The binder covers a patch of bacterial ferrous iron transport protein A made of one face of a helix, the neighbouring strands and the loops beside them. This surface mixes charged side chains with nonpolar ones. The binder is a nanobody, numbered sequentially along its chain. All structures and outcomes here are computer predictions, not measurements.

Target sequence: MTLNELKAGQSCKINAVNGSGALRDRLLDMGLTPGTKVALRKIAPMGDPIQVTLRGYELTLRVDDAKSIEIEKEA

Starting nanobody: DVQLVESGGGLVHPGGSLRLSCAASGRTISDYAMGWFRQAPGKDREFVAAISWNGEFTYYADSVQGRFTISRDNDKNSVYLQMNSLKPEDTAVYYCAAERDGILTPRERFYDYWGRGTQVTVSS

This is the structural model for those sequences.
Amino acid sequence: MTLNELKAGQSCKINAVNGSGALRDRLLDMGLTPGTKVALRKIAPMGDPIQVTLRGYELTLRVDDAKSIEIEKEA
Amino acid sequence: DVQLVESGGGLVHPGGSLRLSCAASGRTISDYAMGWFRQAPGKDREFVAAISWNGEFTYYADSVQGRFTISRDNDKNSVYLQMNSLKPEDTAVYYCAAERDGILTPRERFYDYWGRGTQVTVSS
């Protein structure tokens, strides 16, 4: 499953970041790396973007970018 | 690419208000996440506030939460920072910054474009 399919209040572990190029490298550099624990905090009222927590800080990213992030749901 | 120019800085008494503007040119910023950072003399630059590309999410540093409001007007290609209840510790150069992928983060190293800064001085 992918990160955009997670619901608010749920957690996951990153399996992989798919795609290529600079966006993929930036997502990895921001800490969205295999094995990292991520929690979905909020989804914007319009459904995009989403806010996640990882490594003690928050990120907000586009749903389309979250579709490239493979996850394993934990809770 | 995109040029960011801050304005609205100045000298203000404690308890006063200022509104900073960040005008973008060269490219539209409607897809960018936008942030404000500040640097006081002798200190590292610190995060102040950030806003998502569509305005749906905002982040604030704990030190400014409840006093500062970030907003954007994509039609005017501009970002704003309303600063209320100003304190002497808010004295700094304030920088506008843009993250080109629309990823909202308080971490300055991920911002691609930076303005030259505008001075804010809060003093009696």

At the start, the nanobody's CDR2 lies over the target's strands and the loop around Pro49, CDR3 runs from target Thr60 across to the helix bearing Arg26 and Met30, and CDR1 reaches target Arg62. Each trial mutates the reference, meaning the best design so far, and is compared with it. Mutated residues are always the binder's, and the partners they touch are the target's.

## Trial 1: Tyr59→Asn and Gly102→Lys

Tyr59 in CDR2 hydrogen-bonds to target Gln51 and Thr60 and lies against Glu58, while Gly102 in CDR3 only grazes Thr60 and Arg62. The predicted effect is strongly negative. The variant has no reliable docked position, so its contacts cannot be read. A lysine near Arg62 could bring crowding and charge repulsion, but this pair cannot separate that from the loss of the tyrosine.

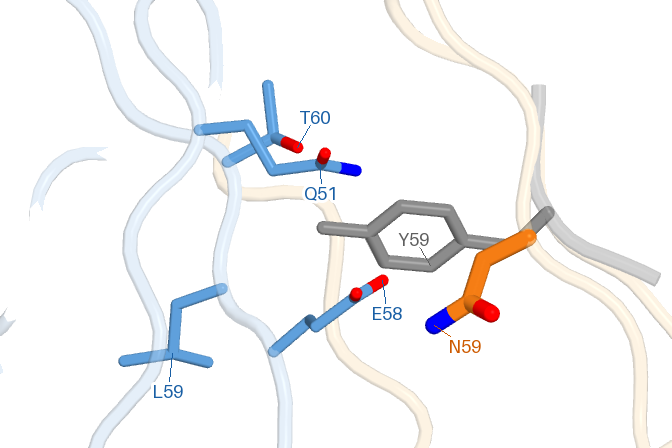
Tyr59→Asn beside target Gln51, Glu58 and Thr60, with the old side chain in gray, the new one in orange and target residues in blue. Only one of the repeated predictions is pictured each time, with dashes for its possible hydrogen bonds; the text counts only contacts that most of the models share.

## Trial 2: Arg100→Pro and Asp101→Phe

In CDR3, Arg100 sits close to the like charge of target Arg26, while Asp101 forms a salt bridge with that arginine and touches Leu23. The modelled interface improves, and both mutations enter the reference. Pro100 makes no steady contact, and Phe101 rests against Ala22, Leu23 and Arg26. Relief of repulsion and better nonpolar cover of the helix plausibly outweigh the lost salt bridge and a lost hydrogen bond from binder Glu56 to Met46.

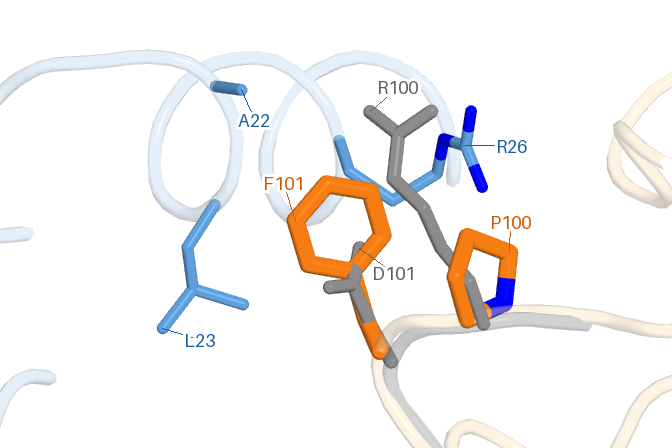
Arg100→Pro and Asp101→Phe with target Ala22, Leu23 and Arg26.

## Trial 3: Phe57→Trp and Phe101→Val

Phe57 in CDR2 nestles among target Lys42, Ile43, Ala44, Pro49, Ile50, Gln51 and Thr60, and Phe101 covers Ala22, Leu23 and Arg26. Predicted affinity falls sharply. Trp57 keeps most of those neighbours but loses Ile50, and Val101 no longer reaches Ala22. A bulkier ring may fit the strands poorly, or valine may cover too little helix.

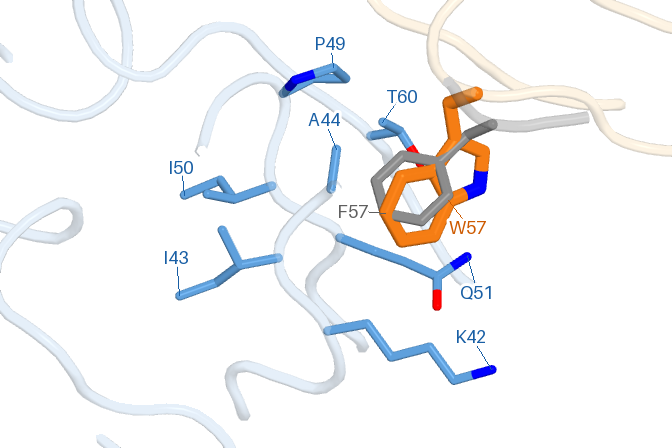
Phe57→Trp with target Lys42, Ala44, Pro49, Ile50, Gln51 and Thr60.

## Trial 4: Pro106→Thr

Pro106 in CDR3 only brushes target Glu58. The mutation is computed to be favorable and is carried forward. Thr106 has no lasting contact with the target, so contacts do not explain the gain. Releasing proline's constraint on the backbone may let the loop settle better.

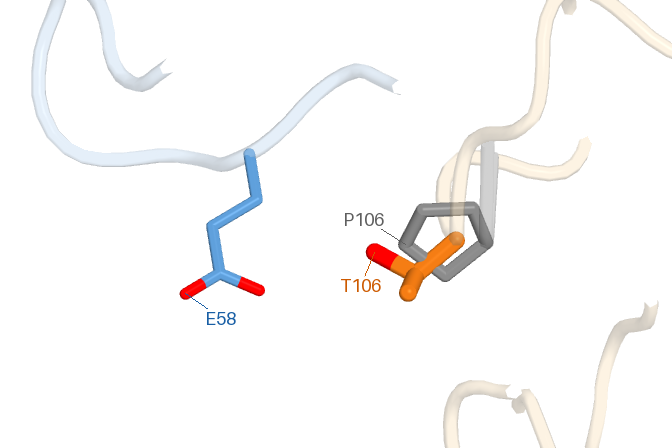
Pro106→Thr near target Glu58.

## Trial 5: Tyr59→Lys and Leu104→Tyr

Tyr59 hydrogen-bonds to target Gln51 and Thr60. Leu104 in CDR3 leans on Thr60 and pairs with it backbone to backbone. The modelled interface deteriorates badly. Lys59 trades the tyrosine's contacts for a salt bridge with Glu58, while Tyr104 keeps the backbone pairing and adds another hydrogen bond to Thr60. These new polar contacts do not rescue the pair, and either mutation could be responsible.

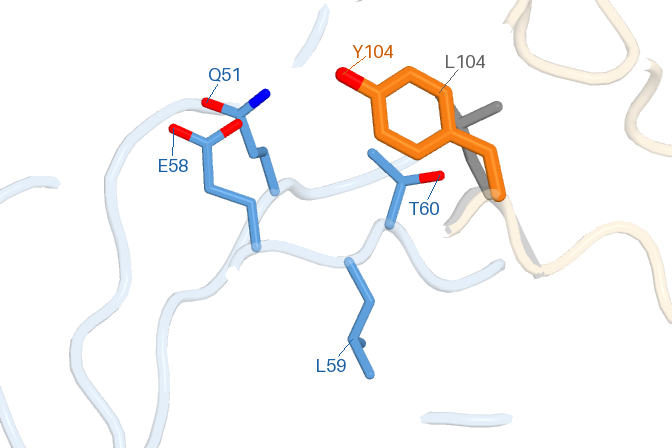
Leu104→Tyr with target Gln51, Glu58, Leu59 and Thr60.

## Trial 6: Asn54→Ile and Phe57→Tyr

Asn54 in CDR2 hydrogen-bonds to the backbone of target Asp48, and Phe57 sits between the strands and the Pro49 loop. Together the mutations are predicted to diminish binding. Ile54 cannot make the hydrogen bond and merely skims Pro49, Tyr57 retains only Ala44 and Pro49, and binder Glu56 leaves Ala44 and Met46. This end of CDR2 appears to loosen.

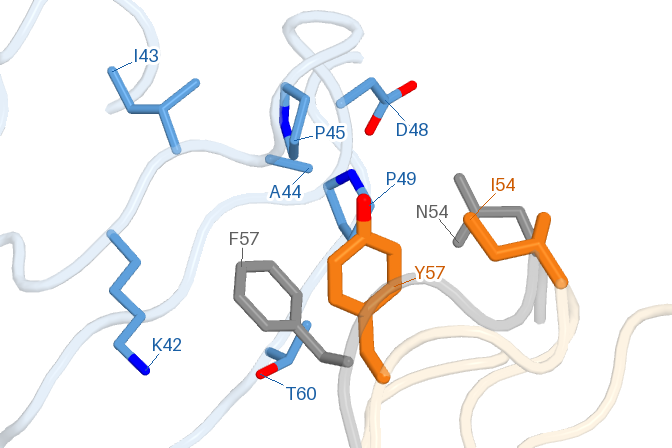
Asn54→Ile and Phe57→Tyr with target Lys42, Ala44, Asp48, Pro49 and Thr60.

## Trial 7: Thr105→Pro and Thr106→Asp

Thr105 in CDR3 lightly touches target Met30, Glu58 and Leu59, while Thr106 has no steady partner. The result is computed to be highly unfavorable. Pro105 settles against Met30 and Asp106 stays unengaged, so the contacts offer little explanation. Proline may distort the loop, or aspartate may be unwelcome near Glu58.

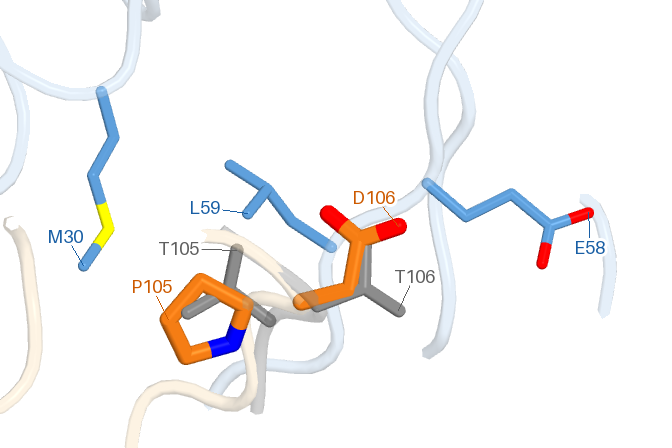
Thr105→Pro and Thr106→Asp near target Met30, Glu58 and Leu59.

## Trial 8: Arg109→Trp and Phe110→Ser

In CDR3, Arg109 forms a salt bridge with target Asp29. Phe110 lies over Asp29 and Met30, its backbone hydrogen-bonded to Arg26. Predicted affinity falls. Trp109 now covers Asp29 and Met30, and Ser110 keeps the backbone bond and the Met30 contact. The new ring probably fails to make up for losing both the charge pair and the phenylalanine.

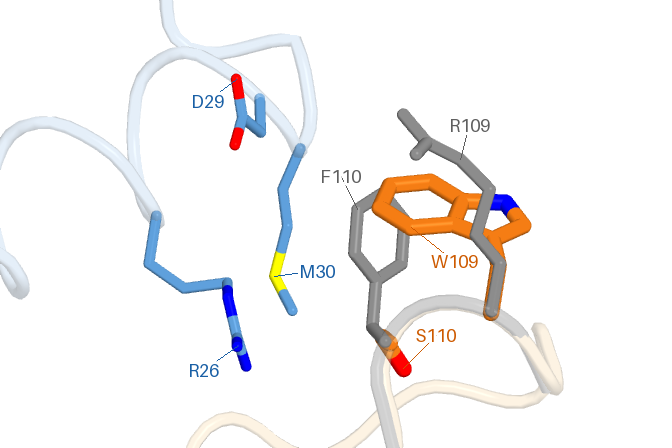
Arg109→Trp and Phe110→Ser with target Arg26, Asp29 and Met30.

## Trial 9: Gly102→Pro and Arg107→Ile

Gly102 has only glancing contact with target Thr60 and Arg62, and Arg107 in CDR3 lies against target Tyr57. The pair is predicted to boost binding and joins the reference. Pro102 presses against Arg62, and Ile107 keeps the contact with Tyr57. Binder Trp53 gains Pro49, Thr60 and Leu61, while binder Asp31 releases Arg62 and binder Asn54 loses its bond to Asp48. A stiffer loop and broader nonpolar contact may repay those polar losses, though neither mutation can be credited alone.

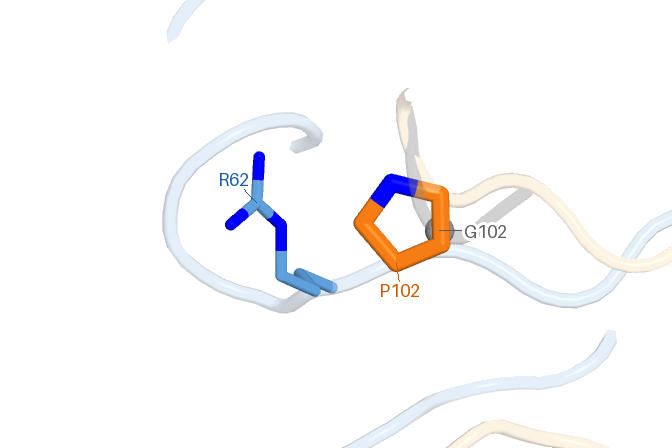
Gly102→Pro beside target Arg62.

## Trial 10: Phe57→His and Tyr59→Leu

Phe57 now touches target Lys42, Ala44, Pro49, Gln51 and Thr60, with Tyr59 hydrogen-bonded to Gln51 and Thr60. The modelled interface deteriorates markedly. His57 stays in the site, reaching Ile50 but losing Lys42, and Leu59 makes only faint contact with Gln51 and Glu58. A more polar ring may suit the site poorly, and leucine offers no polar group to this strand surface.

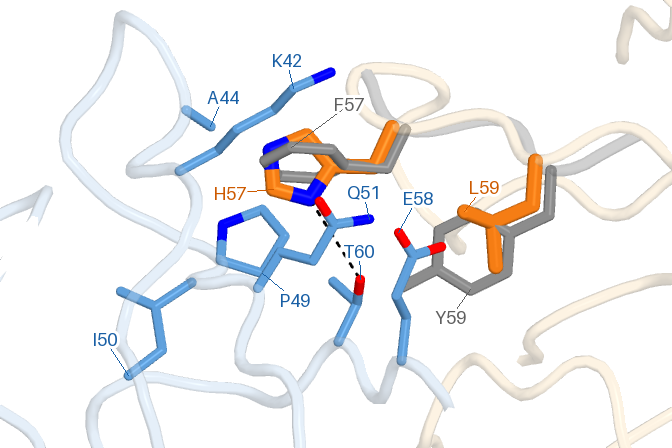
Phe57→His and Tyr59→Leu with target Lys42, Ala44, Pro49, Gln51, Glu58 and Thr60.

## Trial 11: Tyr59→Trp and Phe110→Leu

Tyr59 meets target Gln51, Glu58 and Thr60 on the strands, while Phe110 covers Arg26, Asp29 and Met30 on the helix. The predicted effect is severely negative. No dependable binding geometry emerges. Tryptophan could be too bulky for the strands, or leucine too small for the helix.

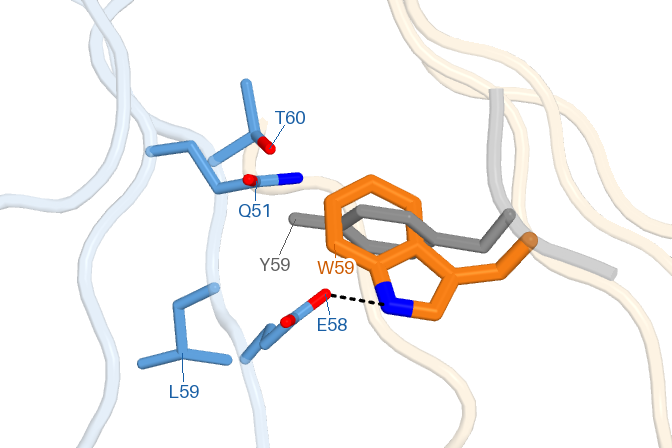
Tyr59→Trp with target Gln51, Glu58, Leu59 and Thr60.

## Trial 12: Glu99→Asn

Glu99 in CDR3 forms a salt bridge with target Arg26. Predicted affinity falls steeply. Asn99 still hydrogen-bonds to Arg26, but the charge pairing is gone, and binder Phe101 loses a backbone hydrogen bond to Arg62. As a lone mutation, this suggests that glutamate's charge, its reach or both matter here.

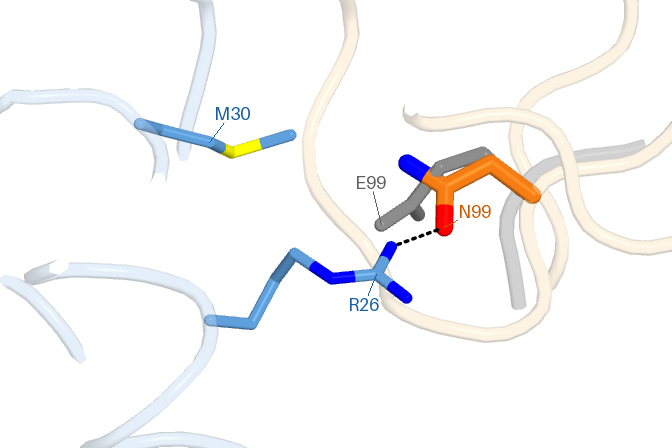
Glu99→Asn with target Arg26 and Met30.

## Trial 13: Arg109→Leu

In the current reference, Arg109 is only marginally in contact with target Asp29. The mutation is computed to be strongly unfavorable. Leu109 finds no steady partner, and so small a contact change hardly explains the loss. Arginine may attract Asp29 from a distance or help shape CDR3.

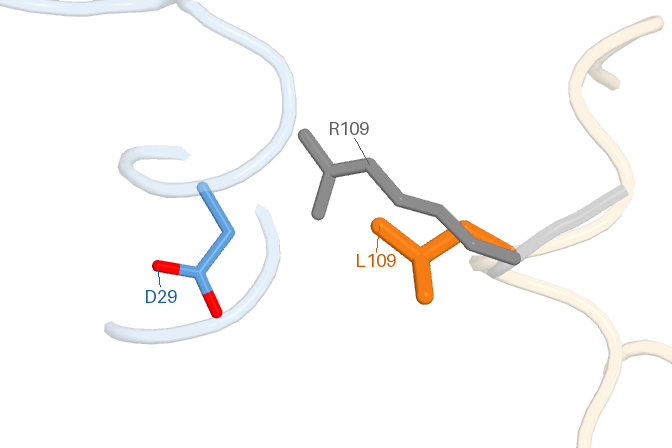
Arg109→Leu near target Asp29.

## Trial 14: Glu99→Asp and Ile103→Val

Glu99 pairs with target Arg26, and Ile103 in CDR3 tucks against the nonpolar Leu27, Met30 and Leu59. Shortening both is predicted to diminish binding greatly. Asp99 preserves the salt bridge, but Val103 no longer reaches Leu27. Binder Phe101 also slips off Ala22, and binder Thr105 off Met30. Side-chain length seems to matter at one or both positions, even with the chemistry conserved.

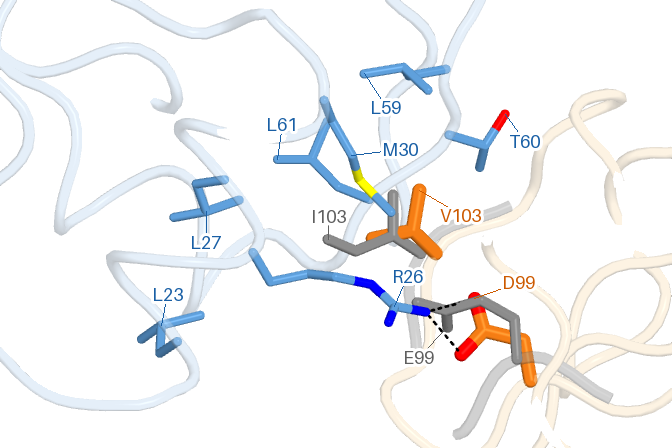
Glu99→Asp and Ile103→Val with target Arg26, Leu27, Met30 and Leu59.

## Trial 15: Glu99→Lys and Phe110→Leu

Both original residues engage target Arg26, Glu99 through its charge and Phe110 through its backbone and a ring that also covers Asp29 and Met30. The predicted effect is heavily negative. The variant cannot be placed on the target with confidence. Charge reversal beside Arg26 is a likely cause, although Leu110 was also present when docking became uncertain in trial 11.

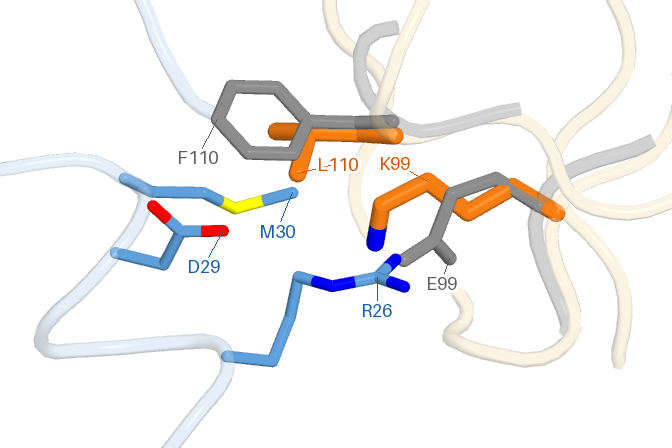
Glu99→Lys and Phe110→Leu, laid onto the earlier design's pose, with target Arg26, Asp29 and Met30.

## Trial 16: Tyr59→Asn

Tyr59 hydrogen-bonds to target Gln51 and Thr60 and rests against Glu58. Predicted affinity is essentially unchanged, and the reference keeps its tyrosine. Asn59 hydrogen-bonds to Glu58 instead, which may compensate. The tyrosine is therefore replaceable in this design. That points toward Gly102→Lys as the problem in trial 1, although the reference has since changed.

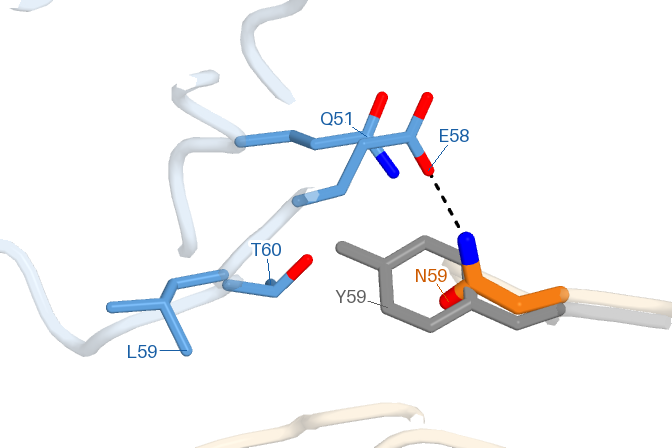
Tyr59→Asn with target Gln51, Glu58, Leu59 and Thr60.

## Trial 17: Pro102→Gly and Phe110→Tyr

Pro102 sits against target Arg62, and Phe110 against Arg26, Asp29 and Met30. The modelled interface deteriorates. Tyr110 gains a hydrogen bond to the Asp29 backbone, but its ring leaves Arg26. Gly102 scarcely meets the target, binder Trp53 loses Pro49, Thr60 and Leu61, and the polar contacts of binder Asp31 and Asn54 return. This reverses the rearrangement of trial 9 and suggests that proline supports it, though Tyr110 may share in the loss.

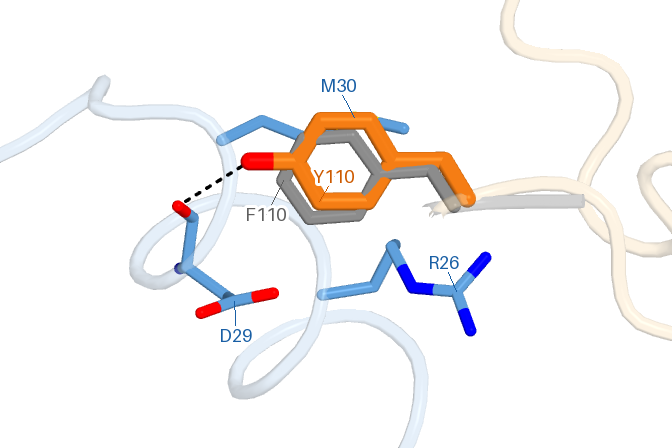
Phe110→Tyr with target Arg26, Asp29 and Met30.

## Trial 18: Phe57→Tyr

Phe57 is surrounded by target Lys42, Ala44, Pro49, Gln51 and Thr60. Adding a hydroxyl is computed to be unfavorable. Tyr57 gains a hydrogen bond to the Ala44 backbone but loses contact with Pro49. The site seems to prefer a plain nonpolar ring of phenylalanine's size, consistent with the earlier variants carrying tryptophan, tyrosine or histidine here.

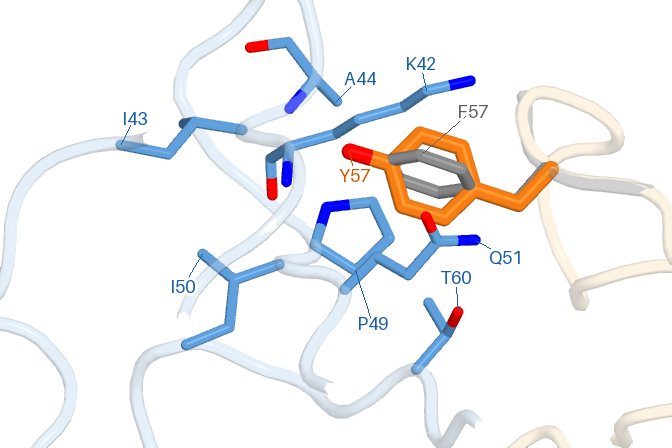
Phe57→Tyr with target Lys42, Ala44, Pro49, Gln51 and Thr60.

## The resulting design and what the target favors

The best design is the one from trial 9, carrying Arg100→Pro, Asp101→Phe, Gly102→Pro, Pro106→Thr and Arg107→Ile, all in CDR3. Its predicted binding is far better than the starting design's, and its interface is modelled with confidence.

Final nanobody: DVQLVESGGGLVHPGGSLRLSCAASGRTISDYAMGWFRQAPGKDREFVAAISWNGEFTYYADSVQGRFTISRDNDKNSVYLQMNSLKPEDTAVYYCAAEPFPILTTIERFYDYWGRGTQVTVSS

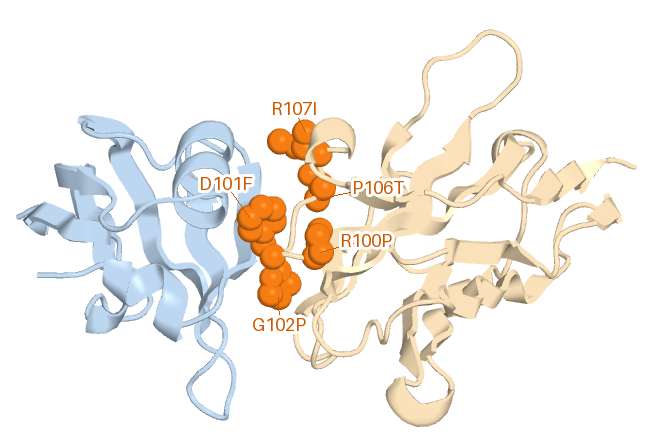
The whole final complex, with the target in pale blue, the binder in pale orange and side chains that differ from the start as orange spheres.

On the target's helix, the predictions favor acidic partners for Arg26 with nonpolar cover around them. Binder Glu99 and Asp112 supply the salt bridges, although Asp112 is untested. Binder Phe101 covers Ala22 and Leu23, Ile103 reaches Leu27, Met30 and Leu59, and Phe110 lies over Arg26, Asp29 and Met30. Arginine is preferred at binder position 109 despite its slight contact.

On the strands and loops, they favor phenylalanine at binder position 57, with Trp53 spread across target Pro49, Thr60, Leu61 and Arg62, and Leu104 paired with the Thr60 backbone. Binder position 59 accepts either tyrosine or asparagine, both able to hydrogen-bond. Within CDR3, they favor threonine over proline at 106, and the pairs Pro100 with Phe101 and Pro102 with Ile107.

The predictions argue against positive charge near target Arg26 and probably Arg62, against replacing Glu99 with a shorter neutral residue, and against a more polar ring at binder position 57. Smaller side chains at 101, 103 and 110 also look risky, though each appears only in paired mutations. An added hydrogen bond or salt bridge is no assurance of better predicted binding when it costs an existing close fit.